Designing a minibinder for a Micrococcaceae PqqD family protein

Target sequence: MDKWYRPSGIAFELCEEAVYVLDLRDLQGDLRPRALQGPAAAIWLTLGTVDSPCPELDLVKSVAEEYGMELHEIEGPALDFLRDLESAGLAERMHA

Starting binder: NEEFEVEDFFKFDKPLLKIIIKIIKQHFKDAKDESKSTIERRIKKIISALQKKLGINIDEEEEEEIIEEVL

Computed backbone of the complex, before any changes:
Amino acid sequence: MDKWYRPSGIAFELCEEAVYVLDLRDLQGDLRPRALQGPAAAIWLTLGTVDSPCPELDLVKSVAEEYGMELHEIEGPALDFLRDLESAGLAERMHA
Amino acid sequence: NEEFEVEDFFKFDKPLLKIIIKIIKQHFKDAKDESKSTIERRIKKIISALQKKLGINIDEEEEEEIIEEVL
């Protein structure tokens, strides 16, 4: 089962129910600001660390429960979002 | 879909500059082994990149405040 974590050094700020993410680690890369809201913000805040990565199922279950959704309703979109974060270097997966 | 929304927060007015300042400060939180002049040069590079790539203008007074809060 895949586990997910935020790489160290990614700056973000929670303000008025949105999570503002701006990765300043590599200014030559794609410097793209993000404002995450709702389930996206919840996923971001639930990601683990490299030392304590979060199991993918726990991530999806946590967000589904918070938003009163069934797993089948949110699993696909949540995984797509996790892959988008991974593609941007904002999340990494660890296979145990 | 509205469930997983990502927005470009740099299209908002001045209140977002406070968020940018907090993000820059957080970026340097663990930079205790770097000299003050090195940190200052890195801040100036970040501000230049924000201007060039995102069109965000941080004036001289704001830049100085960022440097003081980080150092």

Every structure and binding outcome described here was computed, and none was measured.

1. With E7K+D8G+Q26L, the binder's predicted hold on the target loosened. In the binder's N-terminal loop, K7 kept the backbone hydrogen bond to target A35 and added a hydrogen bond to target Q37, while position 8 remained marginal. In helix 1, Q26 had hydrogen-bonded to the backbone of target F12. Leucine's side chain cannot do this, which may explain the loss.

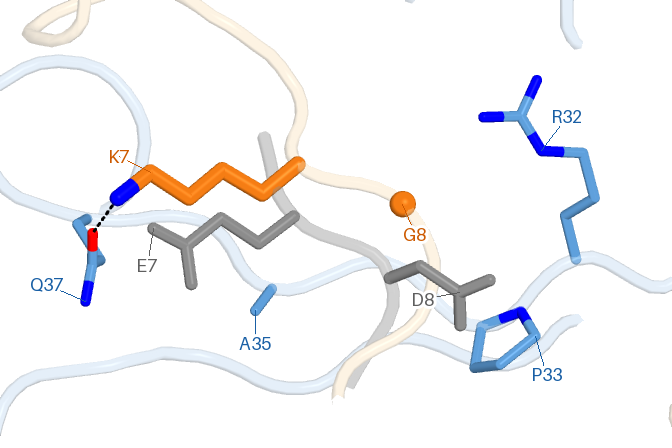
E7K and D8G near target R32, P33, A35 and Q37, with old side chains in gray, new ones in orange and target residues in blue. Here and below, any dashes link polar atoms that lie close in one sampled model; some don't hold up in repeat predictions, and the text doesn't count them.

2. Following F4Y+E7D+I46M+A49L, the complex showed greatly impaired predicted binding. No reliable pose emerged, so the new contacts could not be read. Binder F4 had occupied a hydrophobic pocket formed by target P39, A40, I43, I74, P77, A78 and F81, while I46 and A49 in helix 2 had met target L27. Burying a tyrosine hydroxyl could be costly, but any of the replacements might have been responsible.

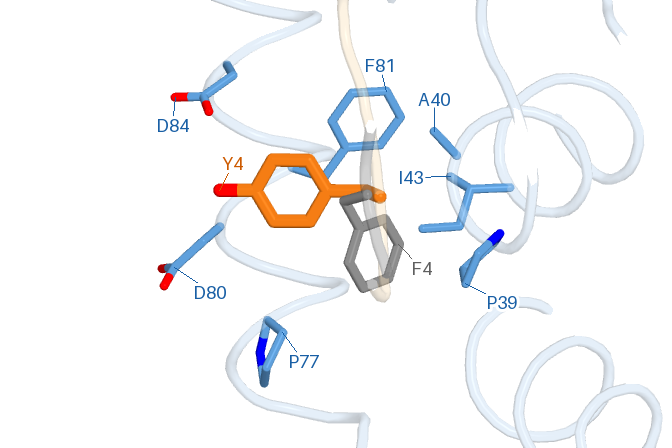
F4Y among target P39, A40, I43, P77, D80, F81 and D84.

3. When introduced into the starting binder, F4W+I23A+L54R improved predicted binding, and this mutant became the best design so far. W4 met the same pocket residues as phenylalanine, and its larger ring plausibly filled the space better. In helix 1, A23 gave up target A11 and Y20 but kept L22 and reached L24. In helix 2, R54 still touched target L31 but lay near the like charge of R32. The gain could not be assigned to one replacement.

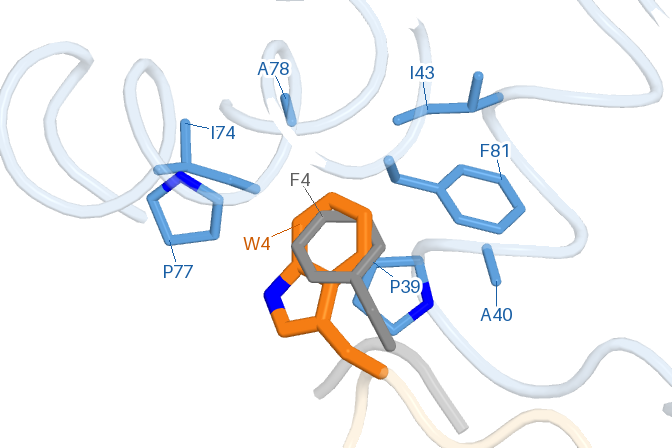
F4W among target P39, A40, I43, I74, P77, A78 and F81.

4. With E5G+P15K+I19A+I20L, the modelled hold loosened greatly. Binder I19 in helix 1 had covered target A11, F12, Y20, V21 and L22, whereas alanine reached only Y20. In the loop, G5 lost the backbone hydrogen bond to target Q37. A salt bridge from K15 to target E16 and a contact from L20 to target P33 apparently did not compensate.

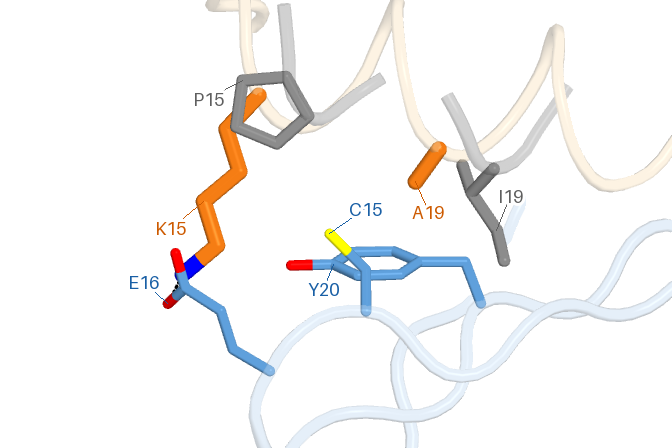
I19A and P15K near target C15, E16 and Y20, with the old binder laid onto the new pose.

5. Following V6I, the complex showed improved predicted binding, and the replacement was carried forward. Valine at this loop position had touched target R34, L36 and F81. Isoleucine, one carbon larger, kept these and reached D84, L85 and L90, probably filling spare room in a largely hydrophobic site. Nearby, binder D8 gained a salt bridge to target R34.

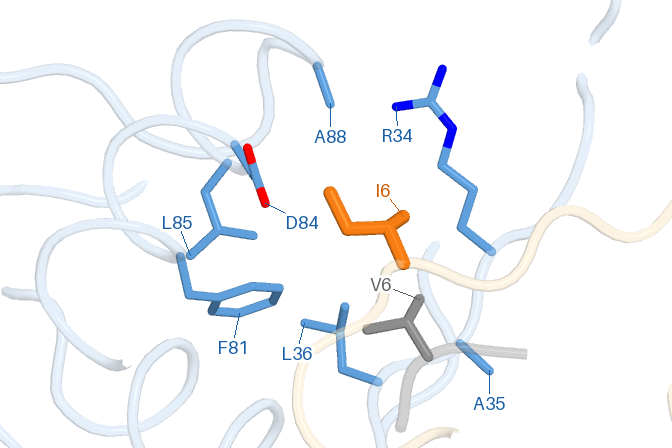
V6I among target R34, A35, L36, F81, D84, L85 and A88.

6. When introduced into the best design so far, E7K+I19G+L50Y severely impaired predicted binding. The model could not place the binder reliably. Glycine removed the side chain that had lain against target E13, C15 and Y20, and it also tends to destabilize helices. Tyrosine added bulk in helix 2, where L50 had met target L31. Either could have contributed.

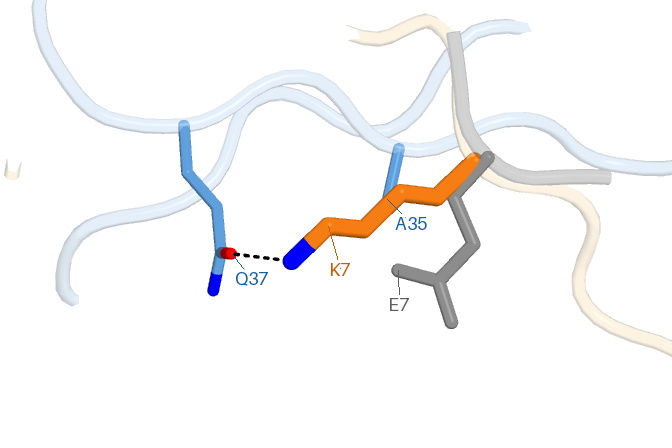
E7K beside target A35 and Q37.

7. With E3D+I19N+L50M, the computed hold loosened sharply. D3 and M50 retained their predecessors' contacts with target P39 and L31. N19 hydrogen-bonded to target Y20 and still touched C15, but lost E13. A small polar side chain may have been a poor substitute for isoleucine's greasy surface, although this replacement was not tested alone.

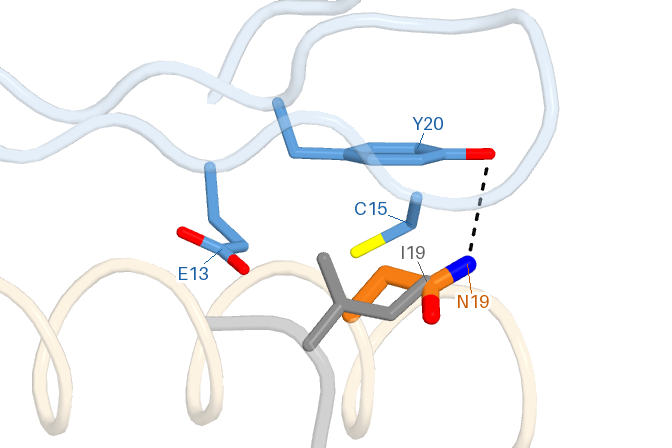
I19N near target E13, C15 and Y20.

8. Following E7D+I20Q+I46L+R54K, the complex showed much poorer predicted binding. D7 kept only its backbone bond to target A35. Q20 lost target P33 and just grazed L22, L46 lost target L24, and K54 gave up both target L31 and a hydrogen bond to the backbone of D30. Thinner contact along both binder helices was a likely cause.

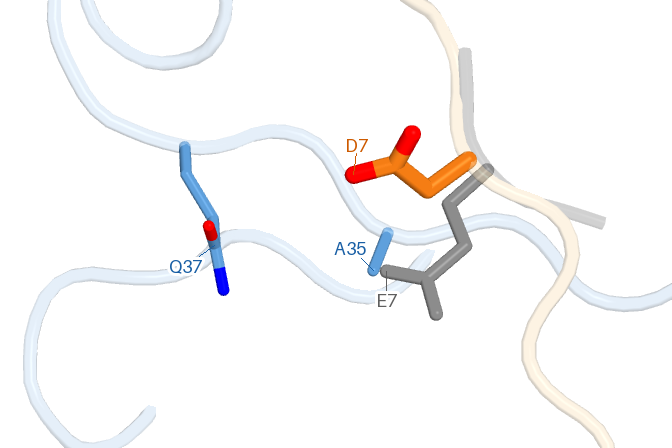
E7D beside target A35 and Q37.

9. When introduced into the best design so far, E7D+F10Y+K22N+A49G impaired predicted binding. D7 again kept the backbone bond to target A35 without resting against that residue. In the loop, Y10 lost phenylalanine's contact with target R32, and in helix 2, G49 lost target L27. N22 still met target E13, but had no positive charge to complement it. These small losses may have added up.

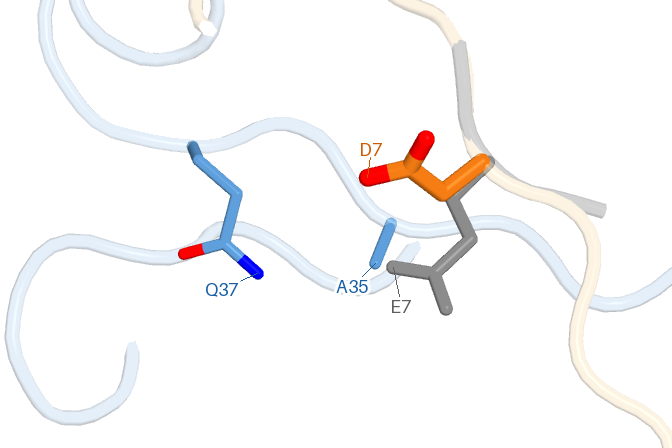
E7D with target A35 and Q37.

10. With L50Y, the predicted hold loosened greatly. Tyrosine kept target L31 and even reached P33, but binder L16, I20 and A49 lost their contacts with target P33, L22 and L27, respectively. The bulky ring probably disturbed the seating of both helices. This replacement alone could therefore have accounted for much of the loss in mutant 6.

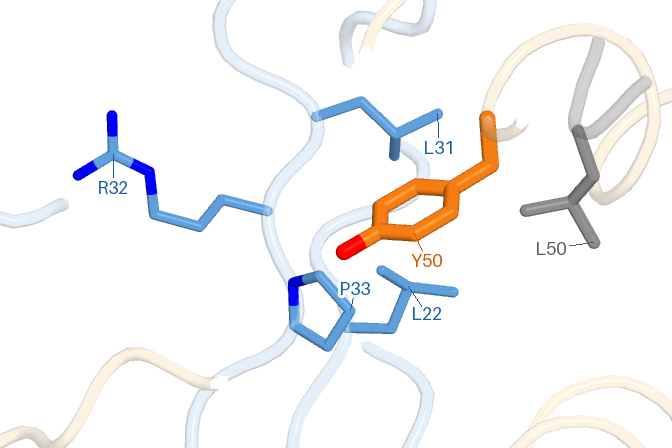
L50Y near target L22, L31, R32 and P33.

11. Following E2L+I6F+K53F, the complex showed impaired modelled binding. Position 2 made no lasting contact before or after. F6 kept most of isoleucine's partners but lost target D84, and binder F9 lost its backbone bond to target P33, suggesting that the ring had shifted the loop. In helix 2, F53 touched target L31 and R32 but could not reproduce lysine's hydrogen bond to the backbone of Q28.

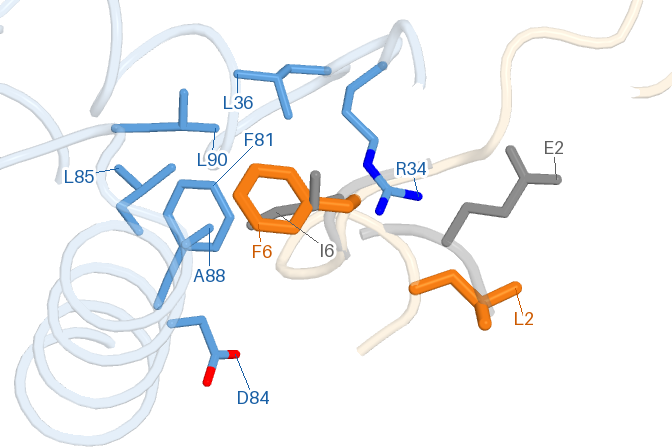
I6F and E2L, shown with target R34, L36, F81, D84, L85, A88 and L90.

12. When introduced into the best design so far, E7R+F9I+I19R greatly impaired predicted binding. In the loop, R7 added a hydrogen bond to target Q37, and I9 preserved phenylalanine's contacts with target Y20, P33, R34 and A35. R19, however, lost target E13 and Y20 and kept only C15. Losing the hydrophobic cover over Y20 was a plausible cause, though the smaller side chain at position 9 may also have mattered.

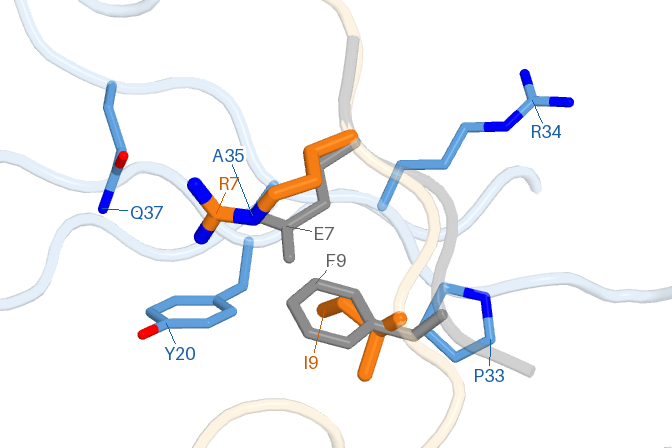
F9I and E7R near target Y20, P33, R34, A35 and Q37.

13. With H27F, the predicted hold was essentially unchanged, and the replacement was not kept. Phenylalanine at this helix 1 position retained histidine's contacts with target G9, A11 and L24 and added I10. The site appeared to accept either ring.

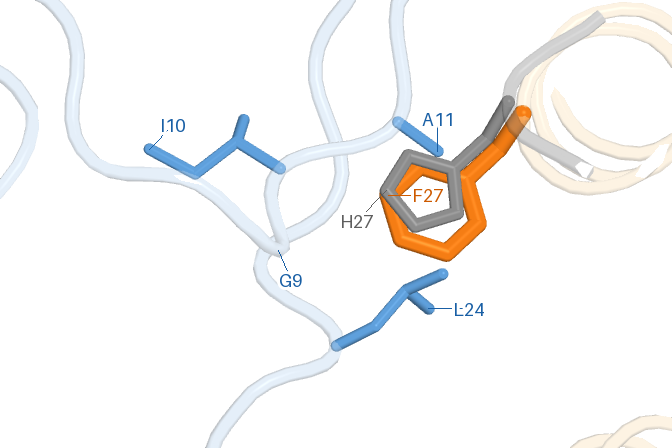
H27F near target G9, I10, A11 and L24.

14. Following E3Q+I24V+K45R+L50H, the complex showed severely impaired predicted binding. Q3 still touched target P39, and binder positions 24 and 45 stayed peripheral. The more polar H50 only brushed target L31, while binder I46 and A49 lost target L24 and L27. As with tyrosine, a ring at position 50 may have unsettled helix 2, despite a new salt bridge from binder R54 to target D30.

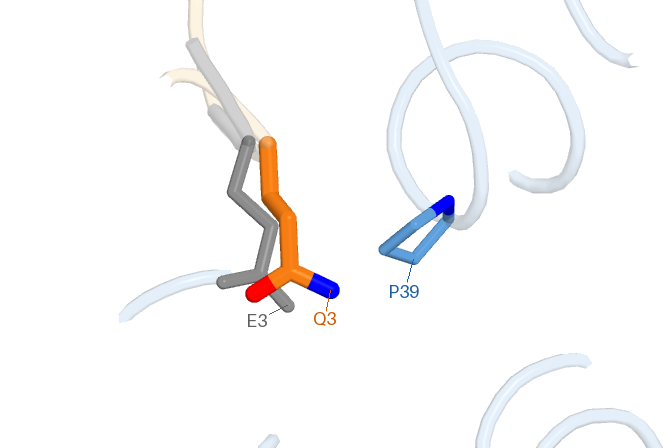
E3Q beside target P39.

15. When introduced into the best design so far, E2L had no clear effect on predicted binding and was not retained. Glutamate had made no lasting contact, whereas leucine reached target P39, Y67, M69 and I74. Binder E3 and A49 lost target P39 and L27, which may have offset this. Since L2 had made no such contacts in mutant 11, they may also have been fragile.

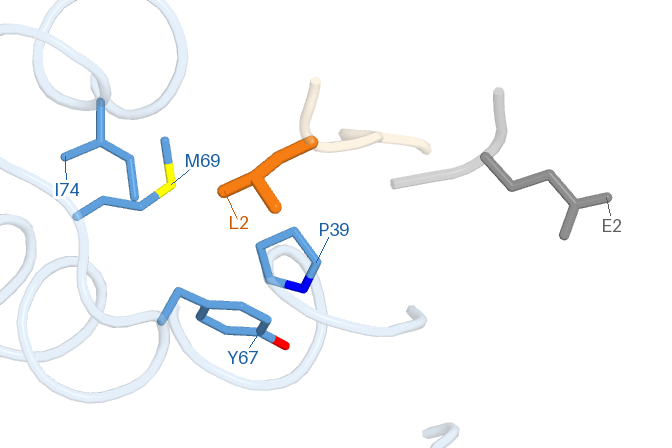
E2L near target P39, Y67, M69 and I74, with the old binder laid onto the new pose.

16. With E5L+I6W+E7Q+A49E, the computed hold loosened considerably. L5 stayed marginal, and Q7 kept only the backbone bond to target A35. W6 reached target A88 but lost L90, perhaps because it was too large to sit where isoleucine had. E49 placed a charge near hydrophobic target L27 and lost alanine's close contact with it.

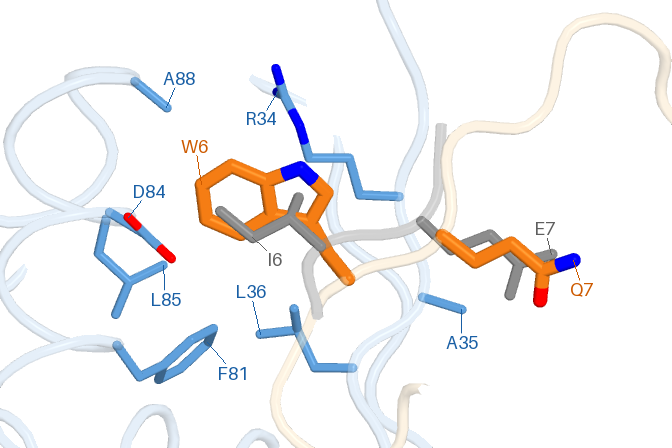
I6W and E7Q near target R34, A35, L36, F81, D84, L85 and A88.

17. Following E5V+E7I+F10E+H27F, the complex showed improved predicted binding, and all four replacements were kept. I7 preserved the backbone bond and lay against both target A35 and Q37. V5 hardly touched the target, but valine and isoleucine favor extended backbones and may have steadied the loop along the target strand. E10 lost target R32, which binder D8 now touched, although D8 lost its salt bridge to R34. F27 again added target I10. Because H27F alone had been neutral, the gain probably involved the loop replacements.

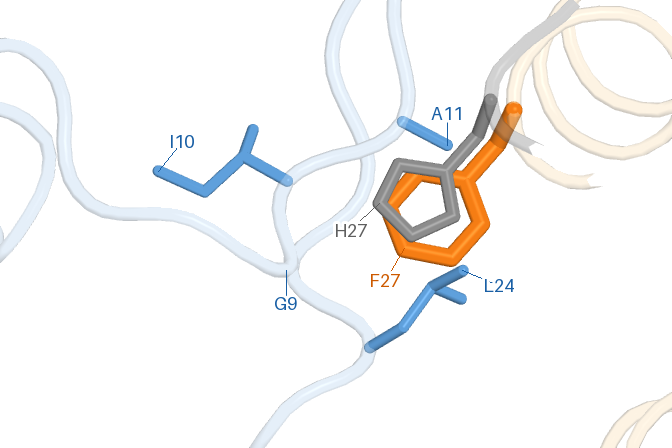
H27F with target G9, I10, A11 and L24.

Mutant 17 was the best design overall, with a confidently modelled interface and far better predicted binding than the start. It carried F4W+E5V+V6I+E7I+F10E+I23A+H27F+L54R.

Final binder: NEEWVIIDFEKFDKPLLKIIIKAIKQFFKDAKDESKSTIERRIKKIISALQKKRGINIDEEEEEEIIEEVL

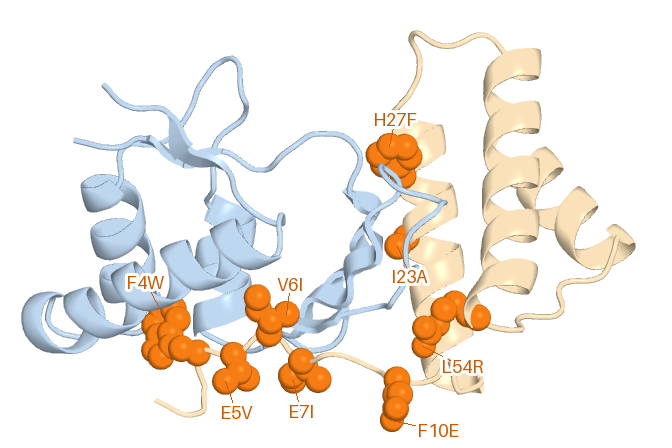
The final complex, with the target in pale blue, the binder in pale orange and side chains that differ from the start as orange spheres.

For this target, the predictions favored an extended binder loop with hydrophobic anchors. Position 4 suited a large aromatic, such as tryptophan, in the pocket around target I43, P77 and F81. Position 6 suited isoleucine against target L36, L85 and L90, the only gain traced to a single replacement. Positions 7 and 9 supplied backbone hydrogen bonds to target A35 and P33, with isoleucine and phenylalanine as their side chains in the best design.

On the helices, the predictions favored aliphatic side chains: I19 over target C15 and Y20, I20 against L22 and P33, I46 against L24 and L27, and L50 against L31. Binder K53 added a hydrogen bond to the backbone of target Q28, and position 27 accepted histidine or phenylalanine. Tyrosine at position 50 was the clearest thing to avoid. Rings at position 6 and small or polar residues at position 19 also accompanied poorer predicted binding, though only in combination with other replacements.